A binder to this site on the DUF1844 domain-containing protein has two kinds of chemistry to satisfy. The target's helices present a patch rich in leucine, while arginines, a lysine and aspartates lie around it. Covering nonpolar surface is generally favorable, but taking water away from a charged group is costly unless a new partner is supplied.

Target sequence: MADPRFIGLVHSLLSSAEAALGEEHSPMARHLSRDGLLARRTGERSLGLLLMLQDKTRGNLDDTEQSALHHAISTLQARLSAPGTPPERPDAPS

The starting design, a 63-residue minibinder with two helices: MSPREFRAFLLQIAREALRIATEDLMEFRRAHAGDREDVRAYEARFRRTARSLTEAIEAALAS

The two are predicted to dock like this:
């Protein structure tokens, strides 16, 4: 049986990070994304908590809990790697 | 991980998540001080997130 405390926490972490990154049209995220720093930092802090949660719960989650955690981590990793951040290659301008 | 250790860990994560969300709201309010519609919209989303985190904290403390 999935633990509703765990599921709720995972959803809250994802929601918090998505709000900060600006569900694409948030004025705060758009404003901060032009400068980049605060929205990205908040997303990275939330992802860090999800990764710590994954590490500490390894082997102790049911399939539903594992799926929810994996989805949240994958979503934030994709958002933090999306275009609009500084290029990873040195030959491309930001 | 024992049940007590797991509960304490969930509580730690939930508290830190709430701190992160609160700091983000405070930054948003500062950056948009003159735009009450934007602030109200962001505050509504924050309230849902904070309610979820508070419920996770309360559940962790009840177990």
């Amino acid at each position: 049986m999935a633990d509703p405390r765990f599921i709720g926490l995972v959803h809250s972490l994802l929601s918090s990070a998505e709000a900060a990154l600006g569900e694409e049209h948030s004025p705060m995220a758009r404003h901060l994304s032009r400068d980049g720093l605060l929205a990205r930092r908040t997303g990275e802090r939330s992802l860090g908590l999800l990764l710590m949660l994954q590490d500490k719960t390894r082997g102790n989650l049911d399939d539903t809990e594992q799926s929810a955690l994996h989805h949240a981590i994958s979503t934030l990793q994709a958002r933090l790697s999306a275009p609009g951040t500084p290029p990873e290659r040195p030959d491309a301008p930001s | 991980m024992s049940p007590r250790e797991f509960r304490a860990f969930l509580l730690q994560i939930a508290r830190e998540a709430l701190r992160i969300a609160t700091e983000d709201l405070m930054e948003f309010r500062r950056a948009h001080a003159g735009d009450r519609e934007d602030v109200r919209a962001y505050e509504a989303r924050f309230r849902r997130t904070a309610r979820s985190l508070t419920e996770a904290i309360e559940a962790a403390l009840a177990s």

All structures and changes in binding described here were computed, and none was measured. Each mutant was made from the best design up to that point, called the working design, and compared with it.

## Mutant L10Y

Leu10, in the binder's first helix, lay against target Leu9. With L10Y, computed binding went down sharply, and the mutant could not be placed reliably on the target. Tyrosine is longer and more rigid than leucine and ends in a hydroxyl, so it probably fitted poorly on this nonpolar surface.

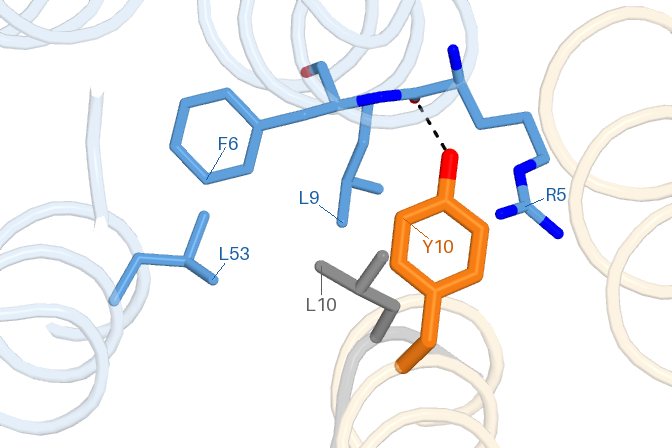
L10Y, with the old side chain in gray, the new one in orange, and target Arg5, Phe6, Leu9 and Leu53 in blue. Here and below, any dashes link polar atoms that lie close in one sampled model; the discussion ignores those that don't recur across predictions.

## Mutant A17L with A60Y

Two binder alanines were enlarged together: Ala17, which touched target Leu13 from the first helix, and Ala60, which grazed target Arg5 from the second. The double mutant was a far poorer predicted binder. Its position on the target was uncertain. A larger side chain may have held the helices apart, but neither substitution can be blamed individually.

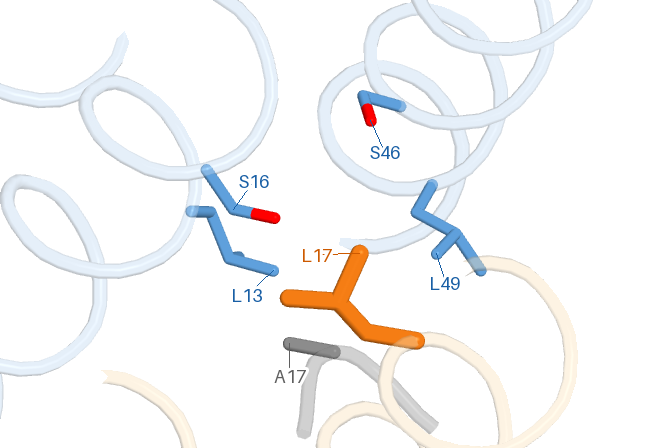
A17L beside target Leu13, Ser16, Ser46 and Leu49.

## Mutant D24L

D24L replaced a first-helix aspartate that rested on target Thr42. This mutant underperformed badly in silico and gave no dependable model of the complex. Leucine resembles aspartate in shape but has no charge or hydrogen-bonding group, which suggests that this arginine-bearing stretch of the target needed a polar partner.

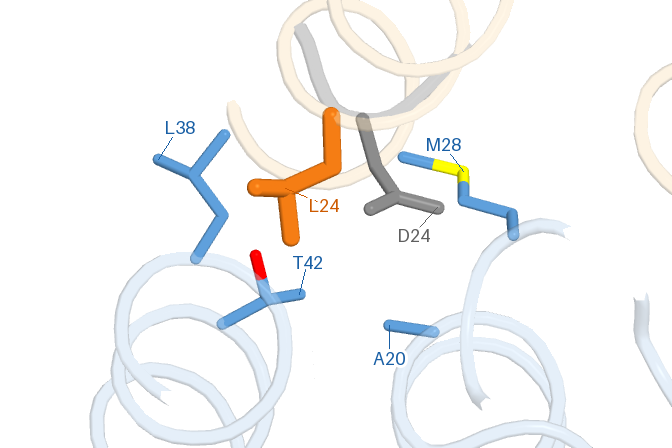
D24L, laid onto the earlier design's pose, with target Ala20, Met28, Leu38 and Thr42.

## Mutant I13Y with E23W

In the first helix, Ile13 contacted target Leu9 and Leu49, and Glu23 formed a salt bridge with target Arg45. When both became aromatic, predicted binding was much weaker. No trustworthy arrangement emerged. Crowding among the leucines and removal of the charge pair are both plausible causes, and this mutant did not separate them.

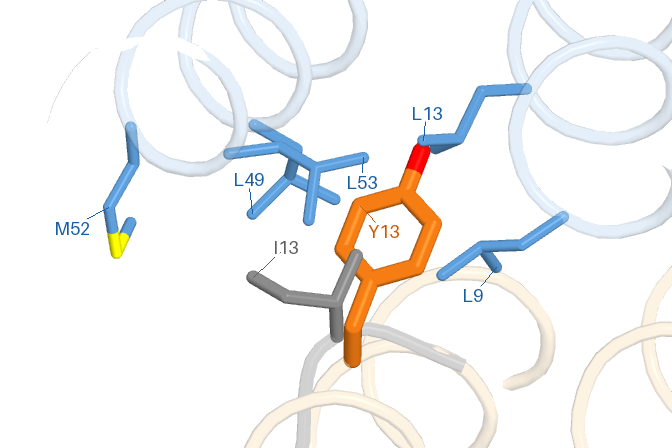
I13Y, superimposed on the earlier design's pose, with target Leu9, Leu13, Leu49, Met52 and Leu53.

## Mutant F9W

Binder Phe9, also in the first helix, leaned on target Met52, Leu53 and Lys56. Substituting tryptophan made a poorer predicted binder. The new contacts could not be established, although the result would fit a site with too little room for a double ring.

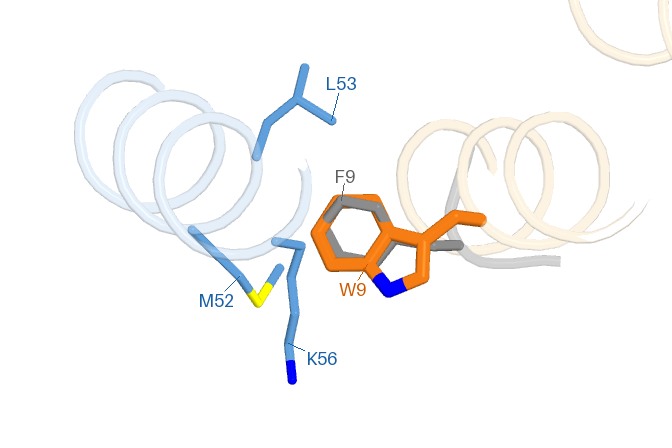
F9W next to target Met52, Leu53 and Lys56.

## Mutant H32L

Near the end of the first helix, binder His32 only brushed target His31. Computed binding went down with H32L, and the placement of the binder became doubtful. So faint an original contact explains little, though histidine's polarity may have suited this location.

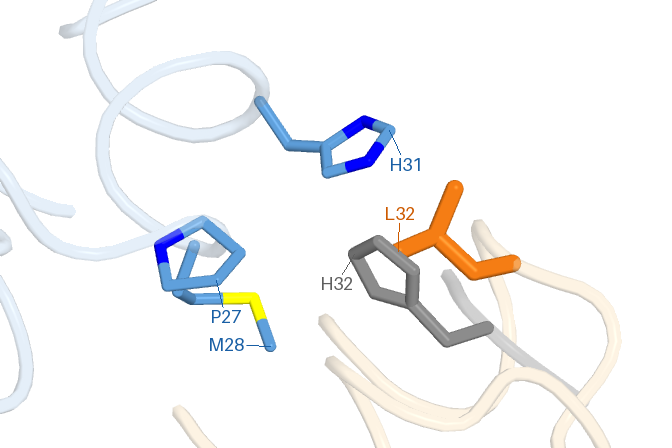
H32L near target Pro27, Met28 and His31.

## Mutant E23M with S63E

E23M removed the binder's salt-bridge partner for target Arg45, while S63E replaced the terminal serine that hydrogen-bonded to target Arg5. The pair underperformed in silico, leaving the starting sequence as the working design. Without a reliable structure, it was unclear whether the new glutamate reached Arg5. Offering an acid to one arginine need not repay taking one from another.

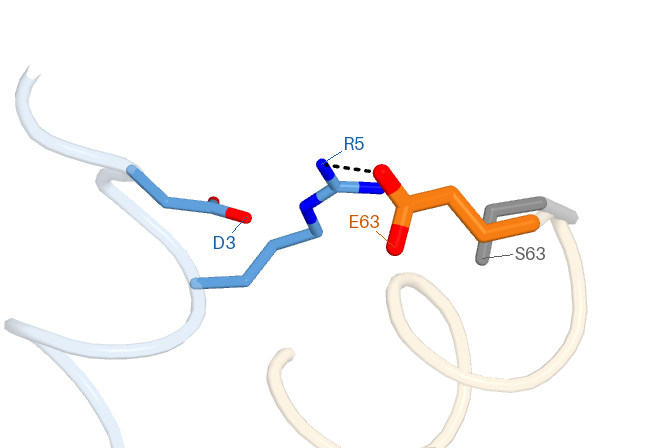
S63E with target Asp3 and Arg5.

## Mutant I20N with A31R

Both substitutions fell in the first helix, where Ile20 lay against target Arg45 and Leu49 and Ala31 had no lasting contact with the target. The modelled interface improved greatly, and both were carried into the working design.

Asn20 still touched Arg45, and Arg31 formed a salt bridge with target Asp35. The binder also shifted: its Ile13 reached target Leu53, and its Asp24 traded packing against target Thr42 for contact with Leu38 and a salt bridge to Arg41. More polar side chains probably let the helix settle better along this charged stretch, although the share owed to each substitution is unknown.

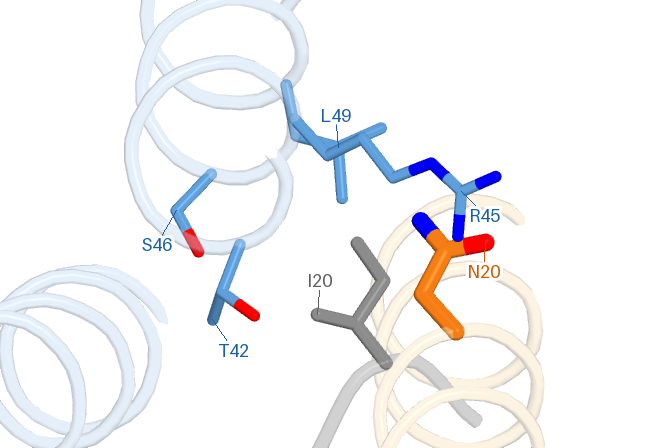
I20N among target Thr42, Arg45, Ser46 and Leu49.

## Mutant L10V

In the new working design, binder Leu10 touched target Arg5, Phe6 and Leu9. Shortening it to valine sent computed binding steeply down. Val10 reached only Leu9. Binder Ile13 and Ser63 lost their packing against target Leu53 and Arg5, respectively, although binder Phe28 picked up target Leu32. Taken with L10Y, this suggested a space matched to leucine, which valine underfilled and tyrosine overfilled.

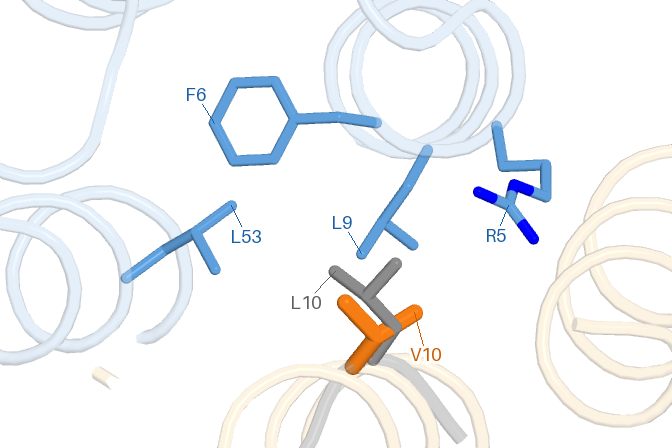
L10V facing target Arg5, Phe6, Leu9 and Leu53.

## Mutant A59T

Ala59, late in the binder's second helix, sat against target Arg5. The threonine mutant was predicted to bind far more weakly. Thr59 touched the same arginine, so the contacts do not account for the drop. Threonine branches close to the backbone and is less comfortable in helices than alanine, which may have contributed.

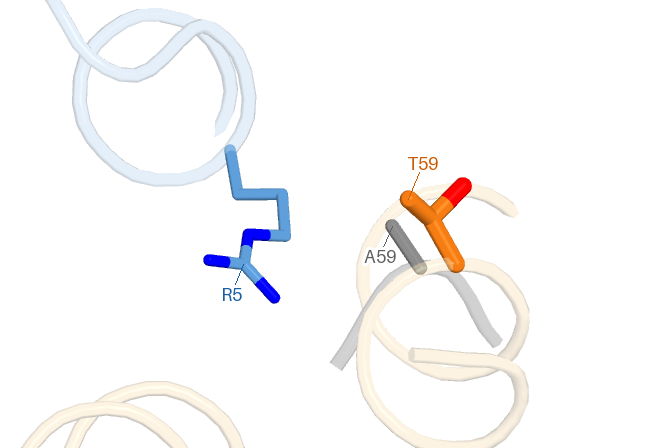
A59T alongside target Arg5.

## Mutant M1E with A60G

M1E changed the binder's first residue, which rested on target Lys56, and A60G removed a second-helix methyl group that skimmed target Arg5. Together they gave a much poorer predicted binder, with no well-defined position on the target. Lost methionine packing or a helix loosened by glycine could each have been responsible.

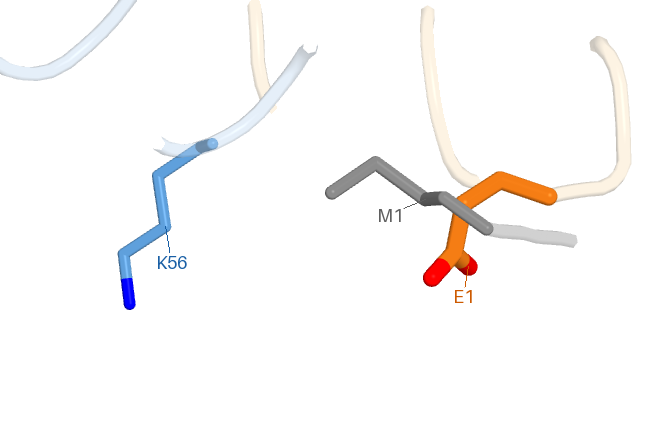
M1E beside target Lys56.

## Mutant F6L

Early in the first helix, binder Phe6 nestled against the target's own Phe6 and Thr57. The modelled interface deteriorated severely with F6L. Leu6 made only glancing contact with target Asp3 and Thr57 and no longer met the target's phenylalanine. Hydrophobicity alone was apparently insufficient without the reach and flat face of the ring.

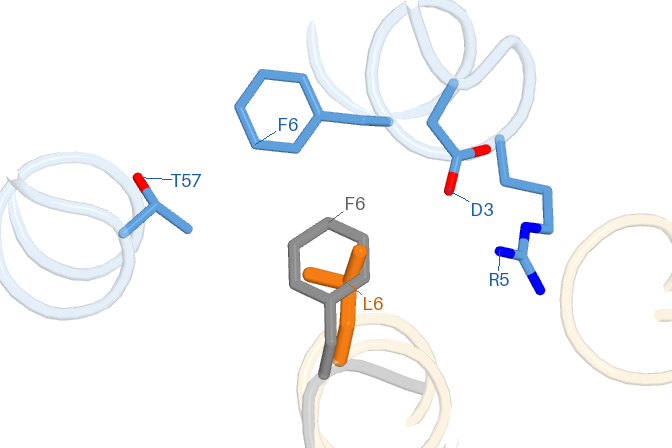
F6L with target Asp3, Arg5, Phe6 and Thr57.

## Mutant D38A

Binder Asp38, in the second helix, made marginal contact with target Arg34. D38A outperformed the working design in silico and was kept. Ala38 itself only grazed target His31 and Arg34, but Asp35 in the binder's loop gained a salt bridge to that arginine. Removing one of two neighboring acids may have freed the other to pair with it, an example of how a substitution can act indirectly.

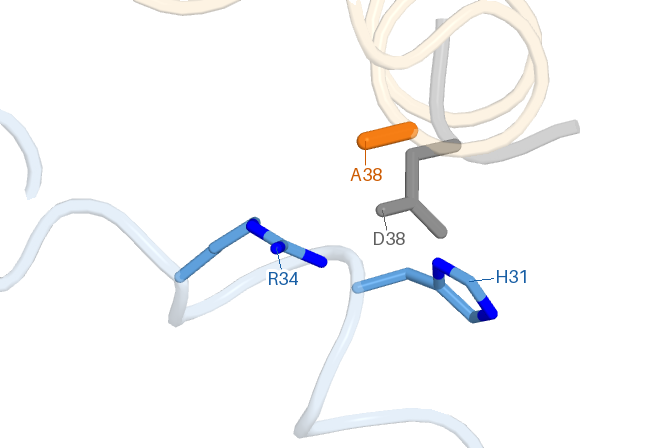
D38A near target His31 and Arg34.

## Mutant H32Y

By this stage, binder His32 lay against target Asp35 and hydrogen-bonded to it. Computed binding fell a long way when it became tyrosine. Tyr32 contacted target His31 instead, and binder Phe28 moved from target Asp35 to Met28 and His31. The salt bridge to target Arg34 vanished, though binder Glu27 gained one to target Arg41. Since leucine had also fared poorly here, a compact polar side chain seemed the best fit.

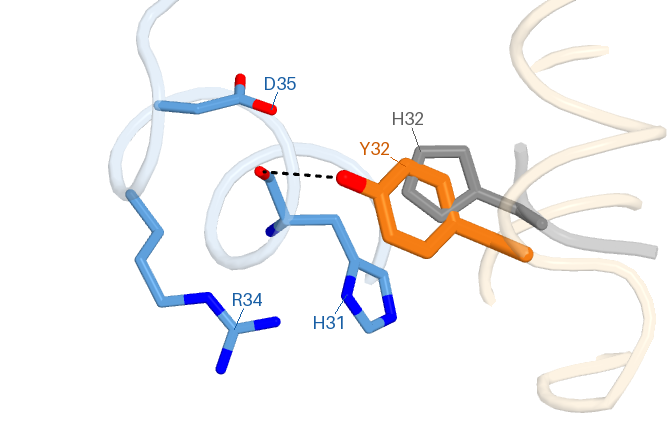
H32Y next to target His31, Arg34 and Asp35.

## Mutant F9I

F9I put a smaller, branched side chain in place of the binder phenylalanine that touched target Met52, Leu53 and Lys56. The mutant was predicted to bind more tightly and became the working design. Ile9 settled against target Lys56 and Thr57, while binder Met1 moved from Lys56 to target Asn60. Set beside the tryptophan result, this suggested that less bulk let this end of the helix seat more comfortably.

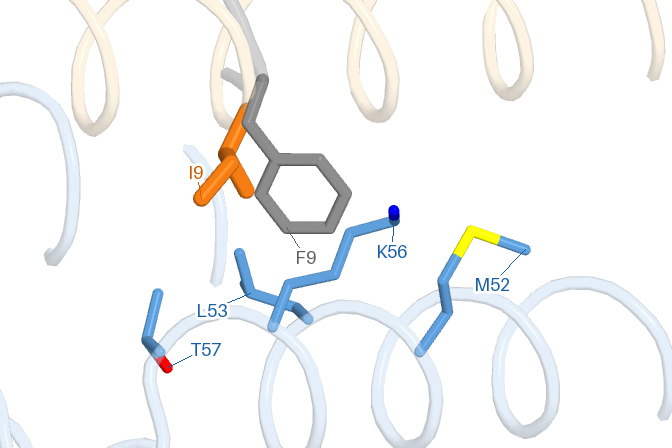
F9I among target Met52, Leu53, Lys56 and Thr57.

## Mutant R31E with A56L

R31E reversed the charge of the binder residue paired with target Asp35, and A56L enlarged a second-helix residue that lightly touched target Leu9. Computed binding stayed about level, and neither was adopted.

Glu31 had no stable partner on the target, whereas Leu56 reached target Arg5 and Leu9. Binder Glu27 exchanged contact with target Leu38 for a salt bridge to Arg41. Binder Leu10 lost target Leu9, and binder Asn20 lost its hydrogen bond to target Arg45. Gains and losses may have cancelled, or the Arg31 salt bridge may have mattered little.

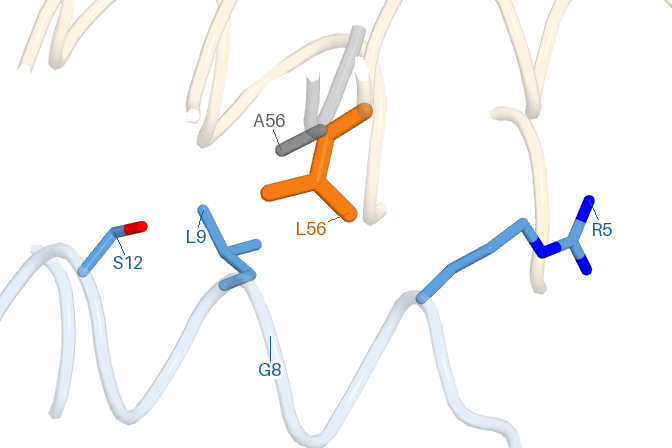
A56L facing target Arg5, Gly8, Leu9 and Ser12.

## Mutant A38N

Binder Ala38 was just within reach of target His31. Changing it to asparagine made no appreciable difference in silico, so alanine stayed. Asn38 did make contact with target Leu32. With two neutral residues performing alike, the earlier gain at this position probably came from removing aspartate's charge more than from reducing its size.

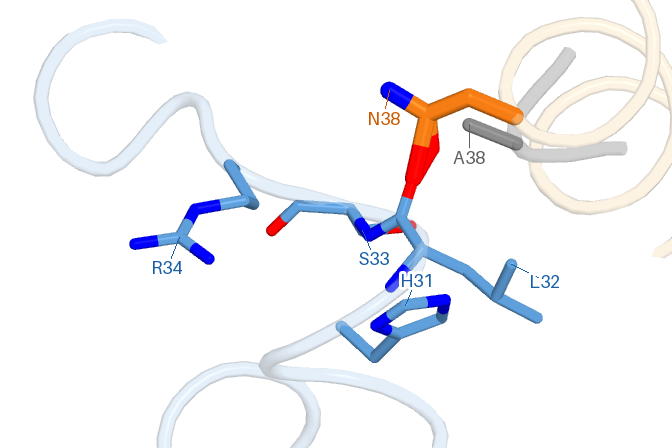
A38N with target His31, Leu32, Ser33 and Arg34.

## Mutant I13F

Binder Ile13 sat amid target Leu9, Leu49, Met52 and Leu53. With phenylalanine there, the modelled interface deteriorated. The ring kept all of those partners and added target Leu13 and Leu50, and binder Ala14 and Ala56 gained contact with Leu9. Farther away, however, binder Phe28, Arg45 and Ser63 lost their packing against target Asp35, Ala20 and Arg5, respectively. Extra bulk in the hydrophobic patch may have disturbed the fit elsewhere, so more local contact was no guarantee of improvement.

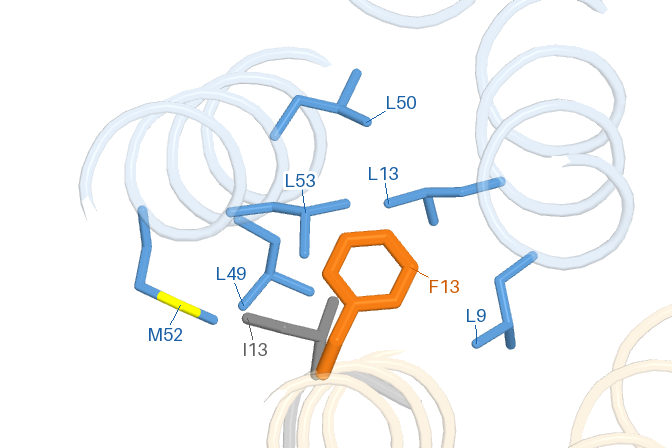
I13F amid target Leu9, Leu13, Leu49, Leu50, Met52 and Leu53.

## Mutant N20E

Binder Asn20 touched target Arg45 and hydrogen-bonded to it. N20E was predicted to bind about as well as the working design and was not retained. Glu20 stayed against the arginine, with neither the hydrogen bond nor a salt bridge. Binder Glu23 and Asp24 already paired with that arginine, perhaps leaving little for another acid to add.

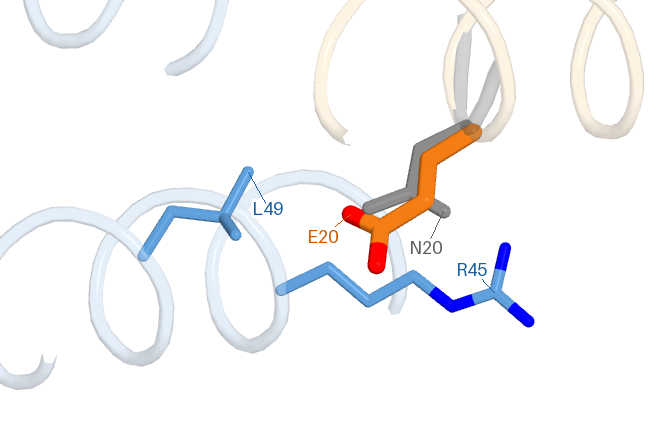
N20E beside target Arg45 and Leu49.

## What the predictions favor

The best design overall carried F9I, I20N, A31R and D38A. It was a far better predicted binder than the starting design, and its interface was modelled with confidence.

Final sequence: MSPREFRAILLQIAREALRNATEDLMEFRRRHAGDREAVRAYEARFRRTARSLTEAIEAALAS

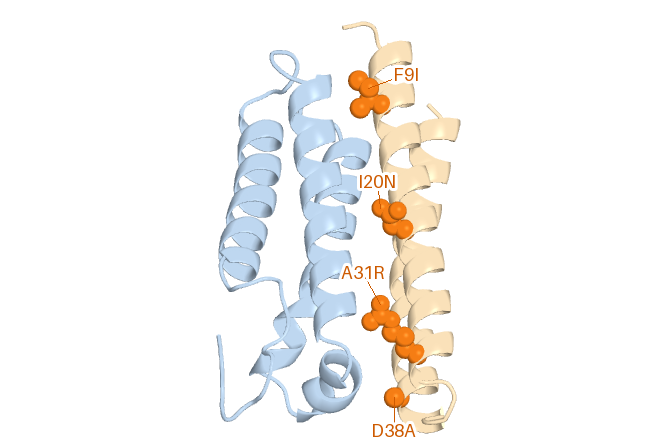
The final complex, with the target in pale blue, the binder in pale orange and the side chains that differ from the start as orange spheres.

Against the target's hydrophobic patch, the predictions favor closely sized nonpolar side chains on the binder's first helix: an aromatic ring at position 6, leucine at 10, and isoleucine at 9 and 13. On the second helix, they prefer alanine to threonine at 59, next to target Arg5.

Along the charged stretch, they favor polar partners. Asparagine or glutamate serves at binder position 20, with Glu23 and Asp24 facing target Arg45 and Asp24 also reaching target Arg41. Binder His32 and Arg31 meet target Asp35, although the separate value of Arg31, like that of Glu23, remains unresolved. A neutral residue is preferred at binder position 38.

The changes to avoid, by these predictions, are aromatic bulk at binder positions 9, 10 and 13, smaller side chains at 6 and 10, a nonpolar replacement for Asp24, and leucine or tyrosine in place of His32.